Mutating a nanobody against an archease domain-containing protein

The target was a bacterial archease domain-containing protein, possibly a single domain of it: MTHDTYKYRFDESVPAQELEDTFMLAMLAVESLHGRSRVRMESRFNLDKARRTCVIDASTDVGSDLARIFTGFATKEYGERSVLIERSQPSGCACASKHRVAPAAEAGVAV

The starting nanobody, numbered sequentially along its chain, was: QVQLVESGGGLVQAGGSLRLSCAASRRDDSINAMAWFRQAPGKEREFVAKIYIYYNLTTYGDSVKGRFTISRDNAEYLVYLQMDSLKPEDTAVYYCAASRSKLGIFRPEDFDYWGQGTQVTVSS

All structures and binding effects described here were computed rather than measured.

The first round introduced K102Y+I105T+F106L into the nanobody's CDR3. K102 had rested against target L28, F106 had covered target Q17, E20 and D21, and I105 had no lasting contact. Due to these mutations, the predicted interaction was reinforced, and the variant became the working design. Y102 lay against target M24, L28 and E31 and hydrogen-bonded to E31, while L106 only grazed Q17 and T105 stayed free. Elsewhere, binder D29 and T58 gained backbone hydrogen bonds to target R36 and K49, respectively, and binder Y52 lost its hydrogen bond to E20. Tyrosine plausibly suited a hydrophobic patch with an acidic edge, although its contribution was not isolated.

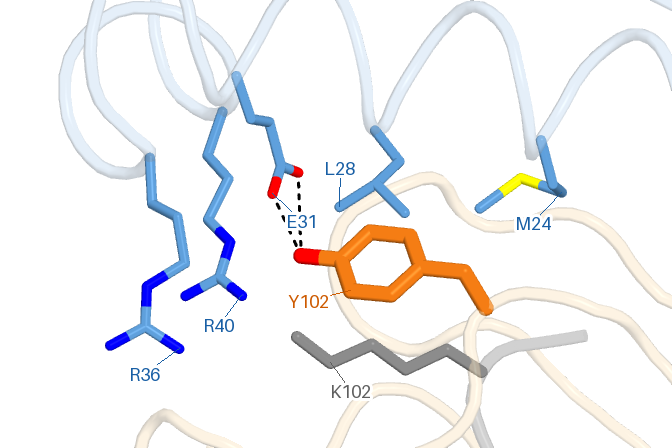
K102Y near target M24, L28 and E31, with the old side chain gray, the new one orange and target residues blue. Dashes in these pictures mark polar contacts in a single prediction; the text goes by what most predictions agree on, which may be fewer bonds.

Next came L103E, at a leucine that touched target D21 and L25. Following this mutation, the modelled complex was more stable, and E103 was kept. The glutamate touched the same residues, so the contacts did not explain the gain, especially beside an acidic aspartate. A partly exposed position may simply have favored a polar side chain.

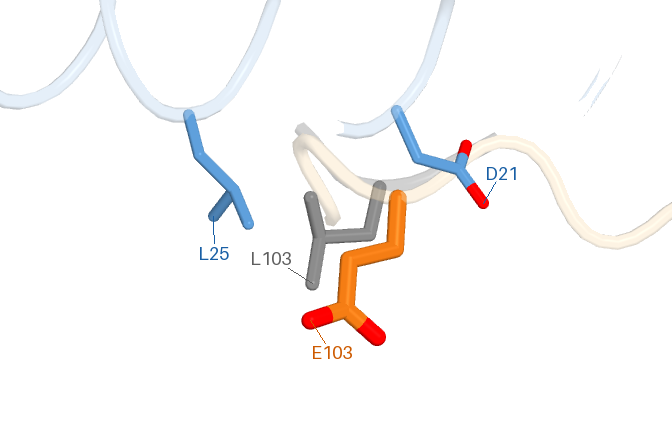
L103E beside target D21 and L25.

Round three combined Y102K+E103L+T105V. Y102 had engaged target M24, L28 and E31, E103 had met D21 and L25, and T105 had no partner. This combination worsened predicted binding greatly and was discarded. No reliable binding arrangement emerged. Reversing mutations from both earlier gains was the likely cause, though a role for V105 could not be excluded.

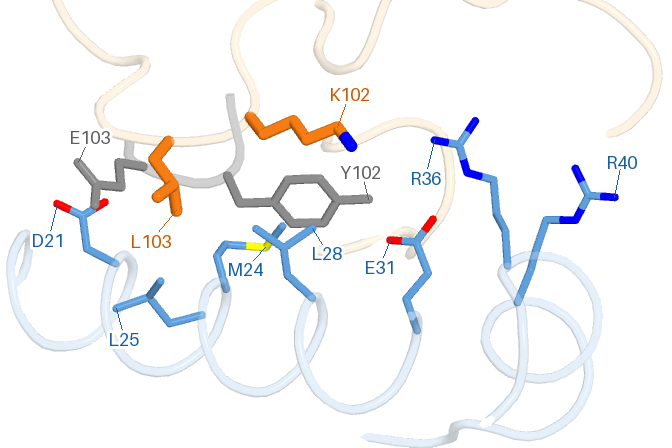
Y102K and E103L with target D21, M24, L25, L28 and E31.

Round four tested D112Q, at a CDR3 residue with no persistent target contact. The variant was predicted to bind about as tightly as the working design, which was retained. Q112 also stayed clear of the target, suggesting that this charge mattered little by itself.

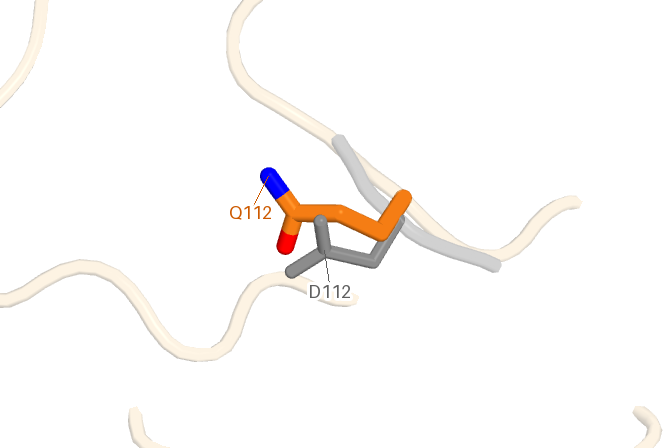
D112Q, with no target residue close enough to draw.

In CDR2, N56G replaced another residue that made no regular contact. The mutation compromised predicted affinity and was dropped. Glycine made no contact either, so the explanation may lie within the loop: added flexibility could have unsettled the neighboring binder residues Y55 and L57, both of which touched the target.

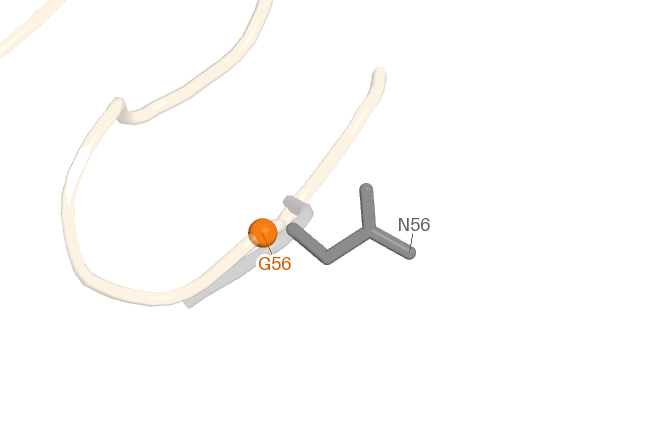
N56G, with no target residue within drawing range.

Round six, Y52F, removed the hydroxyl from a CDR2 ring lying against target E20 and M24. Due to this mutation, the computed interaction was undermined, and Y52 stayed. F52 kept the same neighbors, and binder N32 even gained a hydrogen bond to target R40. Because the tyrosine's bond to E20 had already disappeared in round one, the contacts offered no clear explanation.

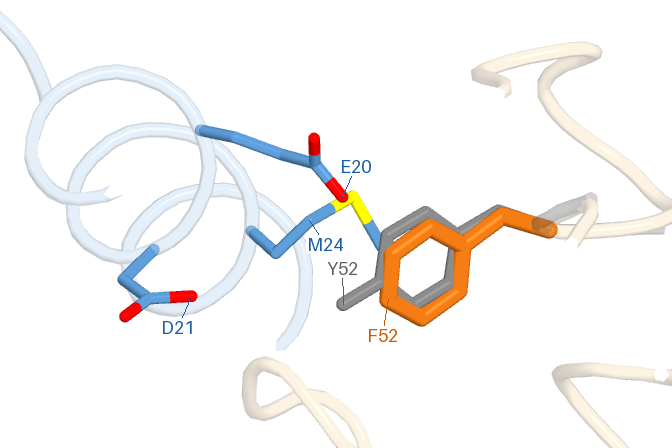
Y52F beside target E20, D21 and M24.

Round seven tried S30A+Y55S+E103A. S30 had brushed target R36, and E103 had touched D21 and L25. Y55 had nestled among target M24, M27, V39, R40 and F45 while hydrogen-bonding to E31. Following these mutations, the complex was predicted to be far less stable, and they were rejected. The nanobody could not be placed with confidence. Serine was probably too small to fill the tyrosine's site, but the other mutations may have contributed.

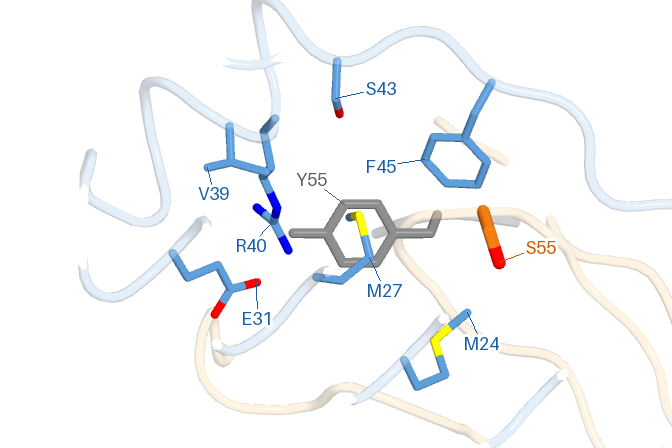
Y55S among target M24, M27, E31, V39, R40 and F45.

Consider next Y54H+Y55N+T59S, all in CDR2. Y54 had leaned on target R40, Y55 had occupied its largely hydrophobic site, and T59 had hydrogen-bonded to target E20 and K49. The set sharply worsened predicted binding and was not kept. The resulting geometry was uncertain. A small, polar asparagine would be a poor substitute for the Y55 ring, although this round could not apportion the loss.

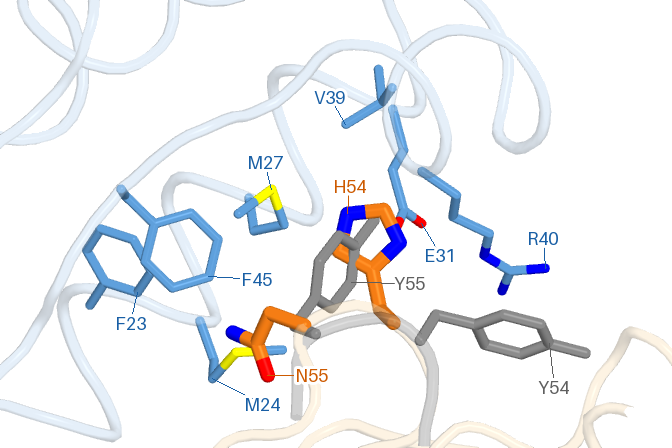
Y55N and Y54H laid onto the earlier design's pose, near target M24, M27, E31, R40 and F45.

Round nine made Y54L+Y55L+E103D, changing the ring against target R40, the ring bonded to E31 and the glutamate beside D21 and L25. This variant was expected to bind far more loosely than the working design and was set aside. It yielded no dependable model of the complex. Leucine is hydrophobic but lacks a flat face and a hydroxyl, so hydrophobicity alone may have been insufficient in CDR2.

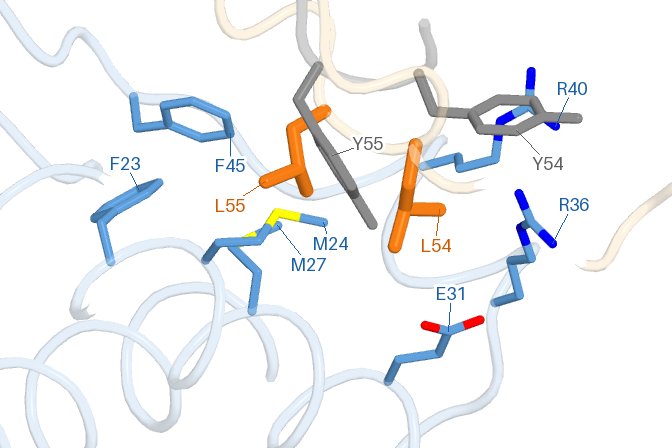
Y55L and Y54L near target M24, M27, E31, R36, R40 and F45.

Round ten brought Y54R+E103L+F111Y. Y54 had contacted target R40 and E103 had contacted D21 and L25, whereas F111 lay off the interface. The mutations severely compromised predicted affinity and were abandoned. R54 formed a salt bridge with target E31 but also pressed against the positively charged R36. L103 touched only D21, and binder D29 and Y55 lost contacts with target R40. Charge repulsion and the reversal of the favorable L103E probably outweighed the new salt bridge.

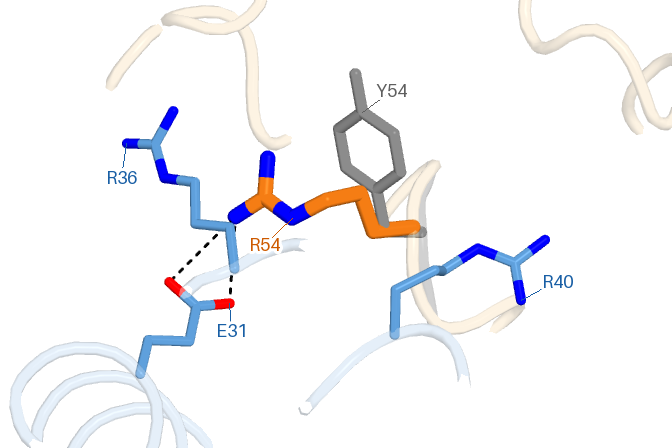
Y54R with target E31, R36 and R40.

Round eleven tested Y52F+Y55L+G104R. Y52 had touched target E20 and M24, Y55 had filled the site around M27 and F45, and G104 had made a backbone hydrogen bond to D21. Due to these mutations, the predicted interaction was badly undermined, and the working design stood. No trustworthy placement was found. Y52F had already been unfavorable alone, and losing the Y55 ring or crowding position 104 could have deepened the loss.

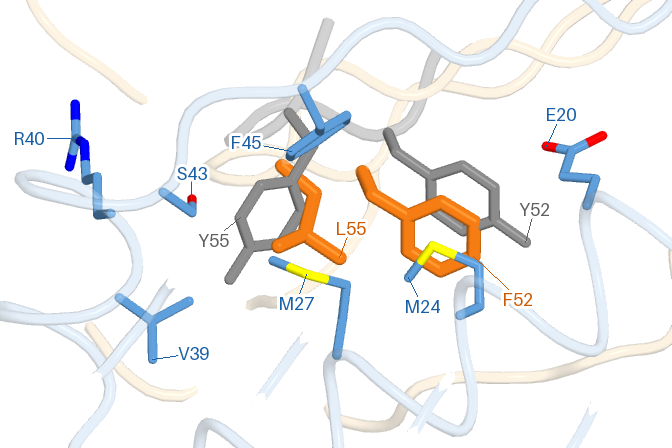
Y55L and Y52F near target E20, M24, M27, V39, R40 and F45.

Y52W+Y54W+G104N then enlarged the residues facing target E20 and M24, R40, and D21, respectively. Following these mutations, the modelled complex was less stable, and none was kept. Both tryptophans preserved the earlier packing, W52 hydrogen-bonded to target E20, and N104 to D21. However, binder K50 lost its salt bridge with E20. The added bulk may have disturbed that pairing at a cost the new hydrogen bonds did not repay.

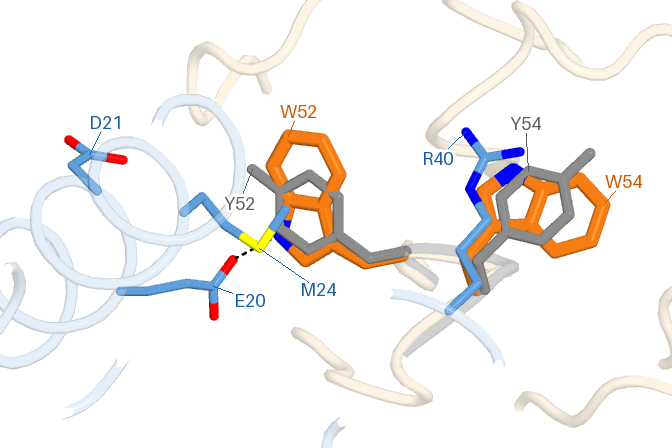
Y52W and Y54W with target E20, D21, M24 and R40.

Round thirteen made only G104S, at the glycine with a backbone hydrogen bond to target D21. It worsened predicted binding, so glycine remained. Serine preserved that bond and added hydrogen bonds to target Q17 and D21, so the contacts did not account for the decline. The loop may have needed a backbone conformation that glycine adopts more easily than other residues.

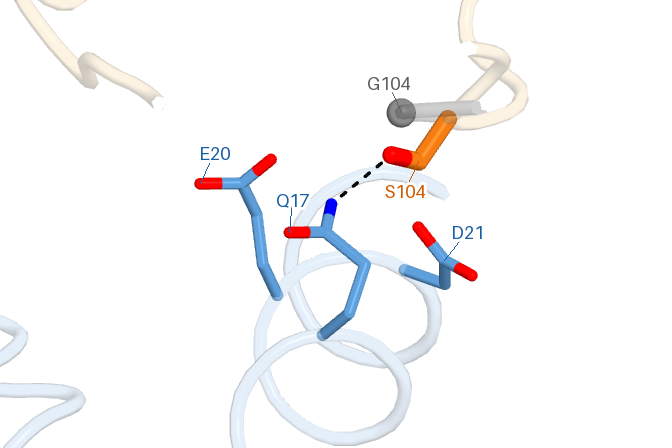
G104S beside target Q17, E20 and D21.

Round fourteen combined Y55F+T59F+Y102V. Both tyrosines had touched target M24 and hydrogen-bonded to E31, while T59 had bonded to E20 and K49. The variant was computed to be a much looser binder and was discarded. Its position on the target was unresolved. Every mutation removed a hydroxyl, so lost hydrogen bonds were a plausible cause, alongside the size changes at positions 59 and 102.

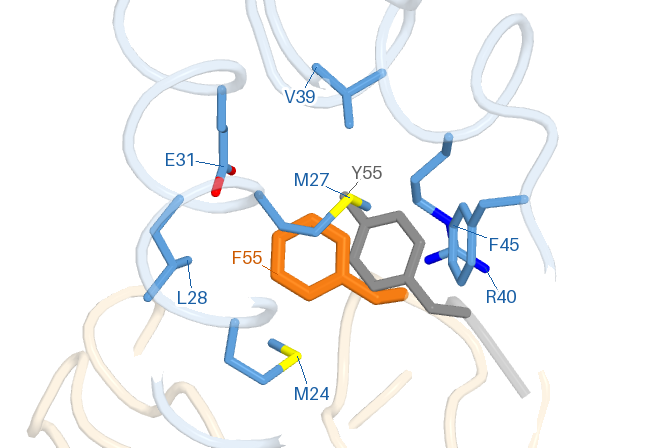
Y55F among target M24, M27, L28, E31, V39, R40 and F45.

Round fifteen introduced D110T+F111Y+D112Q near the end of CDR3, where none of the residues steadily touched the target. The mutations boosted predicted affinity, and the variant became the working design. The new residues also made no steady contact, leaving the gain without a direct explanation. A change in loop support or overall charge was possible. Since D112Q alone had been neutral, the benefit presumably required at least one of the others.

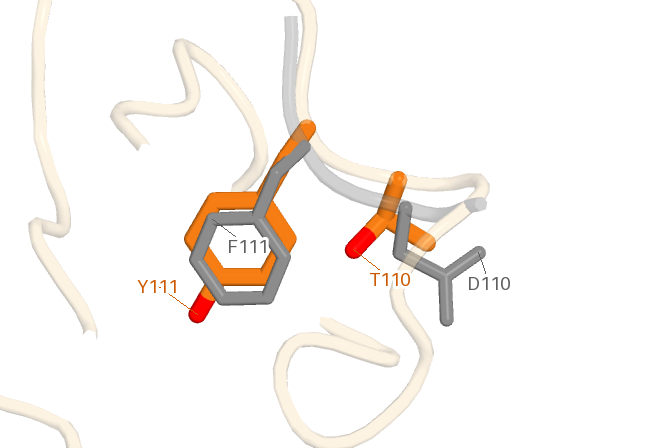
D110T and F111Y, with no target residue near enough to show.

Round sixteen tried D29N+Y52H+G104L. D29, in CDR1, had made backbone hydrogen bonds to target R36 and R40, Y52 had rested on E20 and M24, and G104 by now only skimmed D21. Due to these mutations, the computed interaction was greatly undermined, and they were rejected. No convincing bound structure resulted. Leucine at 104 fitted the pattern of unfavorable glycine replacements, though altering Y52 or removing a negative charge near the target arginines could also have mattered.

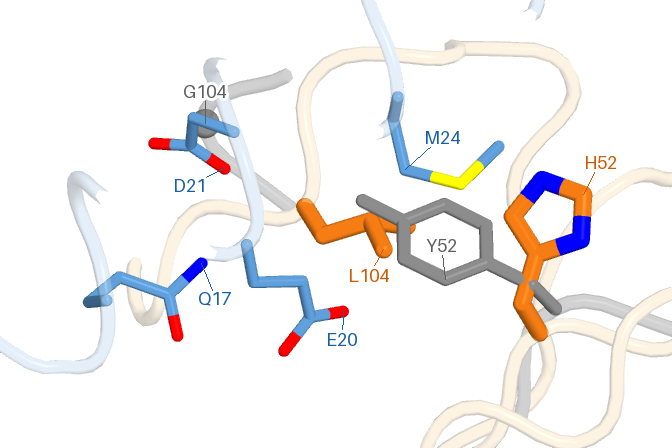
Y52H and G104L with target Q17, E20, D21 and M24.

E103D shortened the acidic side chain that lay against target L25 and the like-charged D21. Following this mutation, the modelled complex was about equally stable, and E103 was retained. D103 touched the same residues, suggesting that side-chain length mattered little between the two acids.

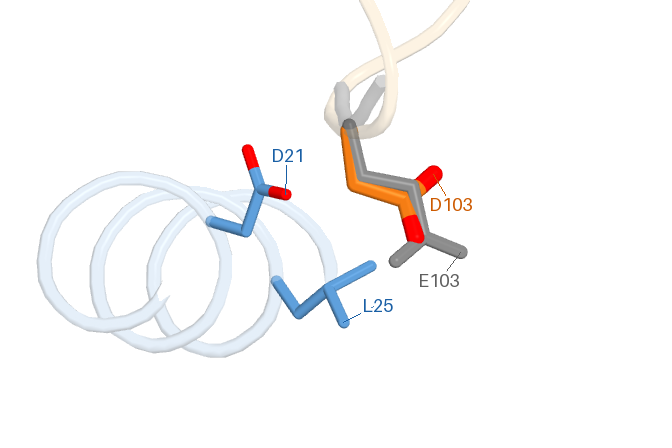
E103D beside target D21 and L25.

The best design overall carried K102Y+L103E+I105T+F106L+D110T+F111Y+D112Q. It was predicted to bind far better than the starting nanobody, with a confidently modelled interface.

Its sequence was: QVQLVESGGGLVQAGGSLRLSCAASRRDDSINAMAWFRQAPGKEREFVAKIYIYYNLTTYGDSVKGRFTISRDNAEYLVYLQMDSLKPEDTAVYYCAASRSYEGTLRPETYQYWGQGTQVTVSS

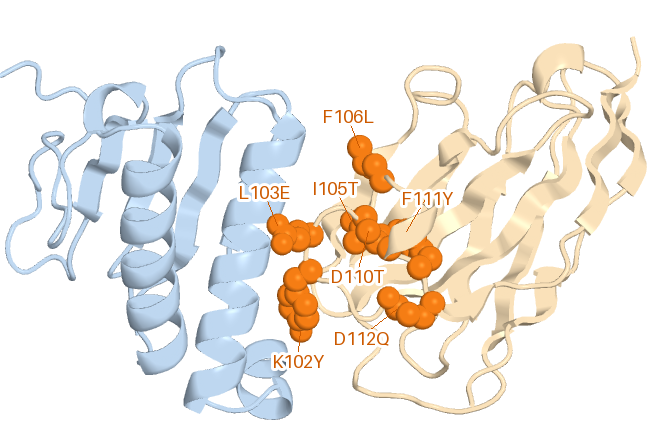
The final complex, with the target pale blue, the binder pale orange and side chains that differ from the start as orange spheres.

The predictions favored tyrosines at binder positions 55 and 102, where the rings covered the hydrophobic helical surface around target M24 and hydrogen-bonded to E31. Every variant that replaced either tyrosine fared far worse, although always in company with other mutations. Around them, the preferred interface kept binder Y52 and Y54 against target M24 and R40, respectively, and L57 against F23, F45 and L47. Binder K50 and T59 supplied polar partners for target E20, while D29 and T58 added backbone hydrogen bonds.

In CDR3, the predictions favored an acidic residue over leucine at 103, glycine at 104, and T110, Y111 and Q112 as a group. They argued against glycine at 56, phenylalanine at 52 and, less directly, a positive charge at 54 beside the target's arginines. Extra hydrogen bonds were not enough to improve predicted binding when they came with the loss of G104.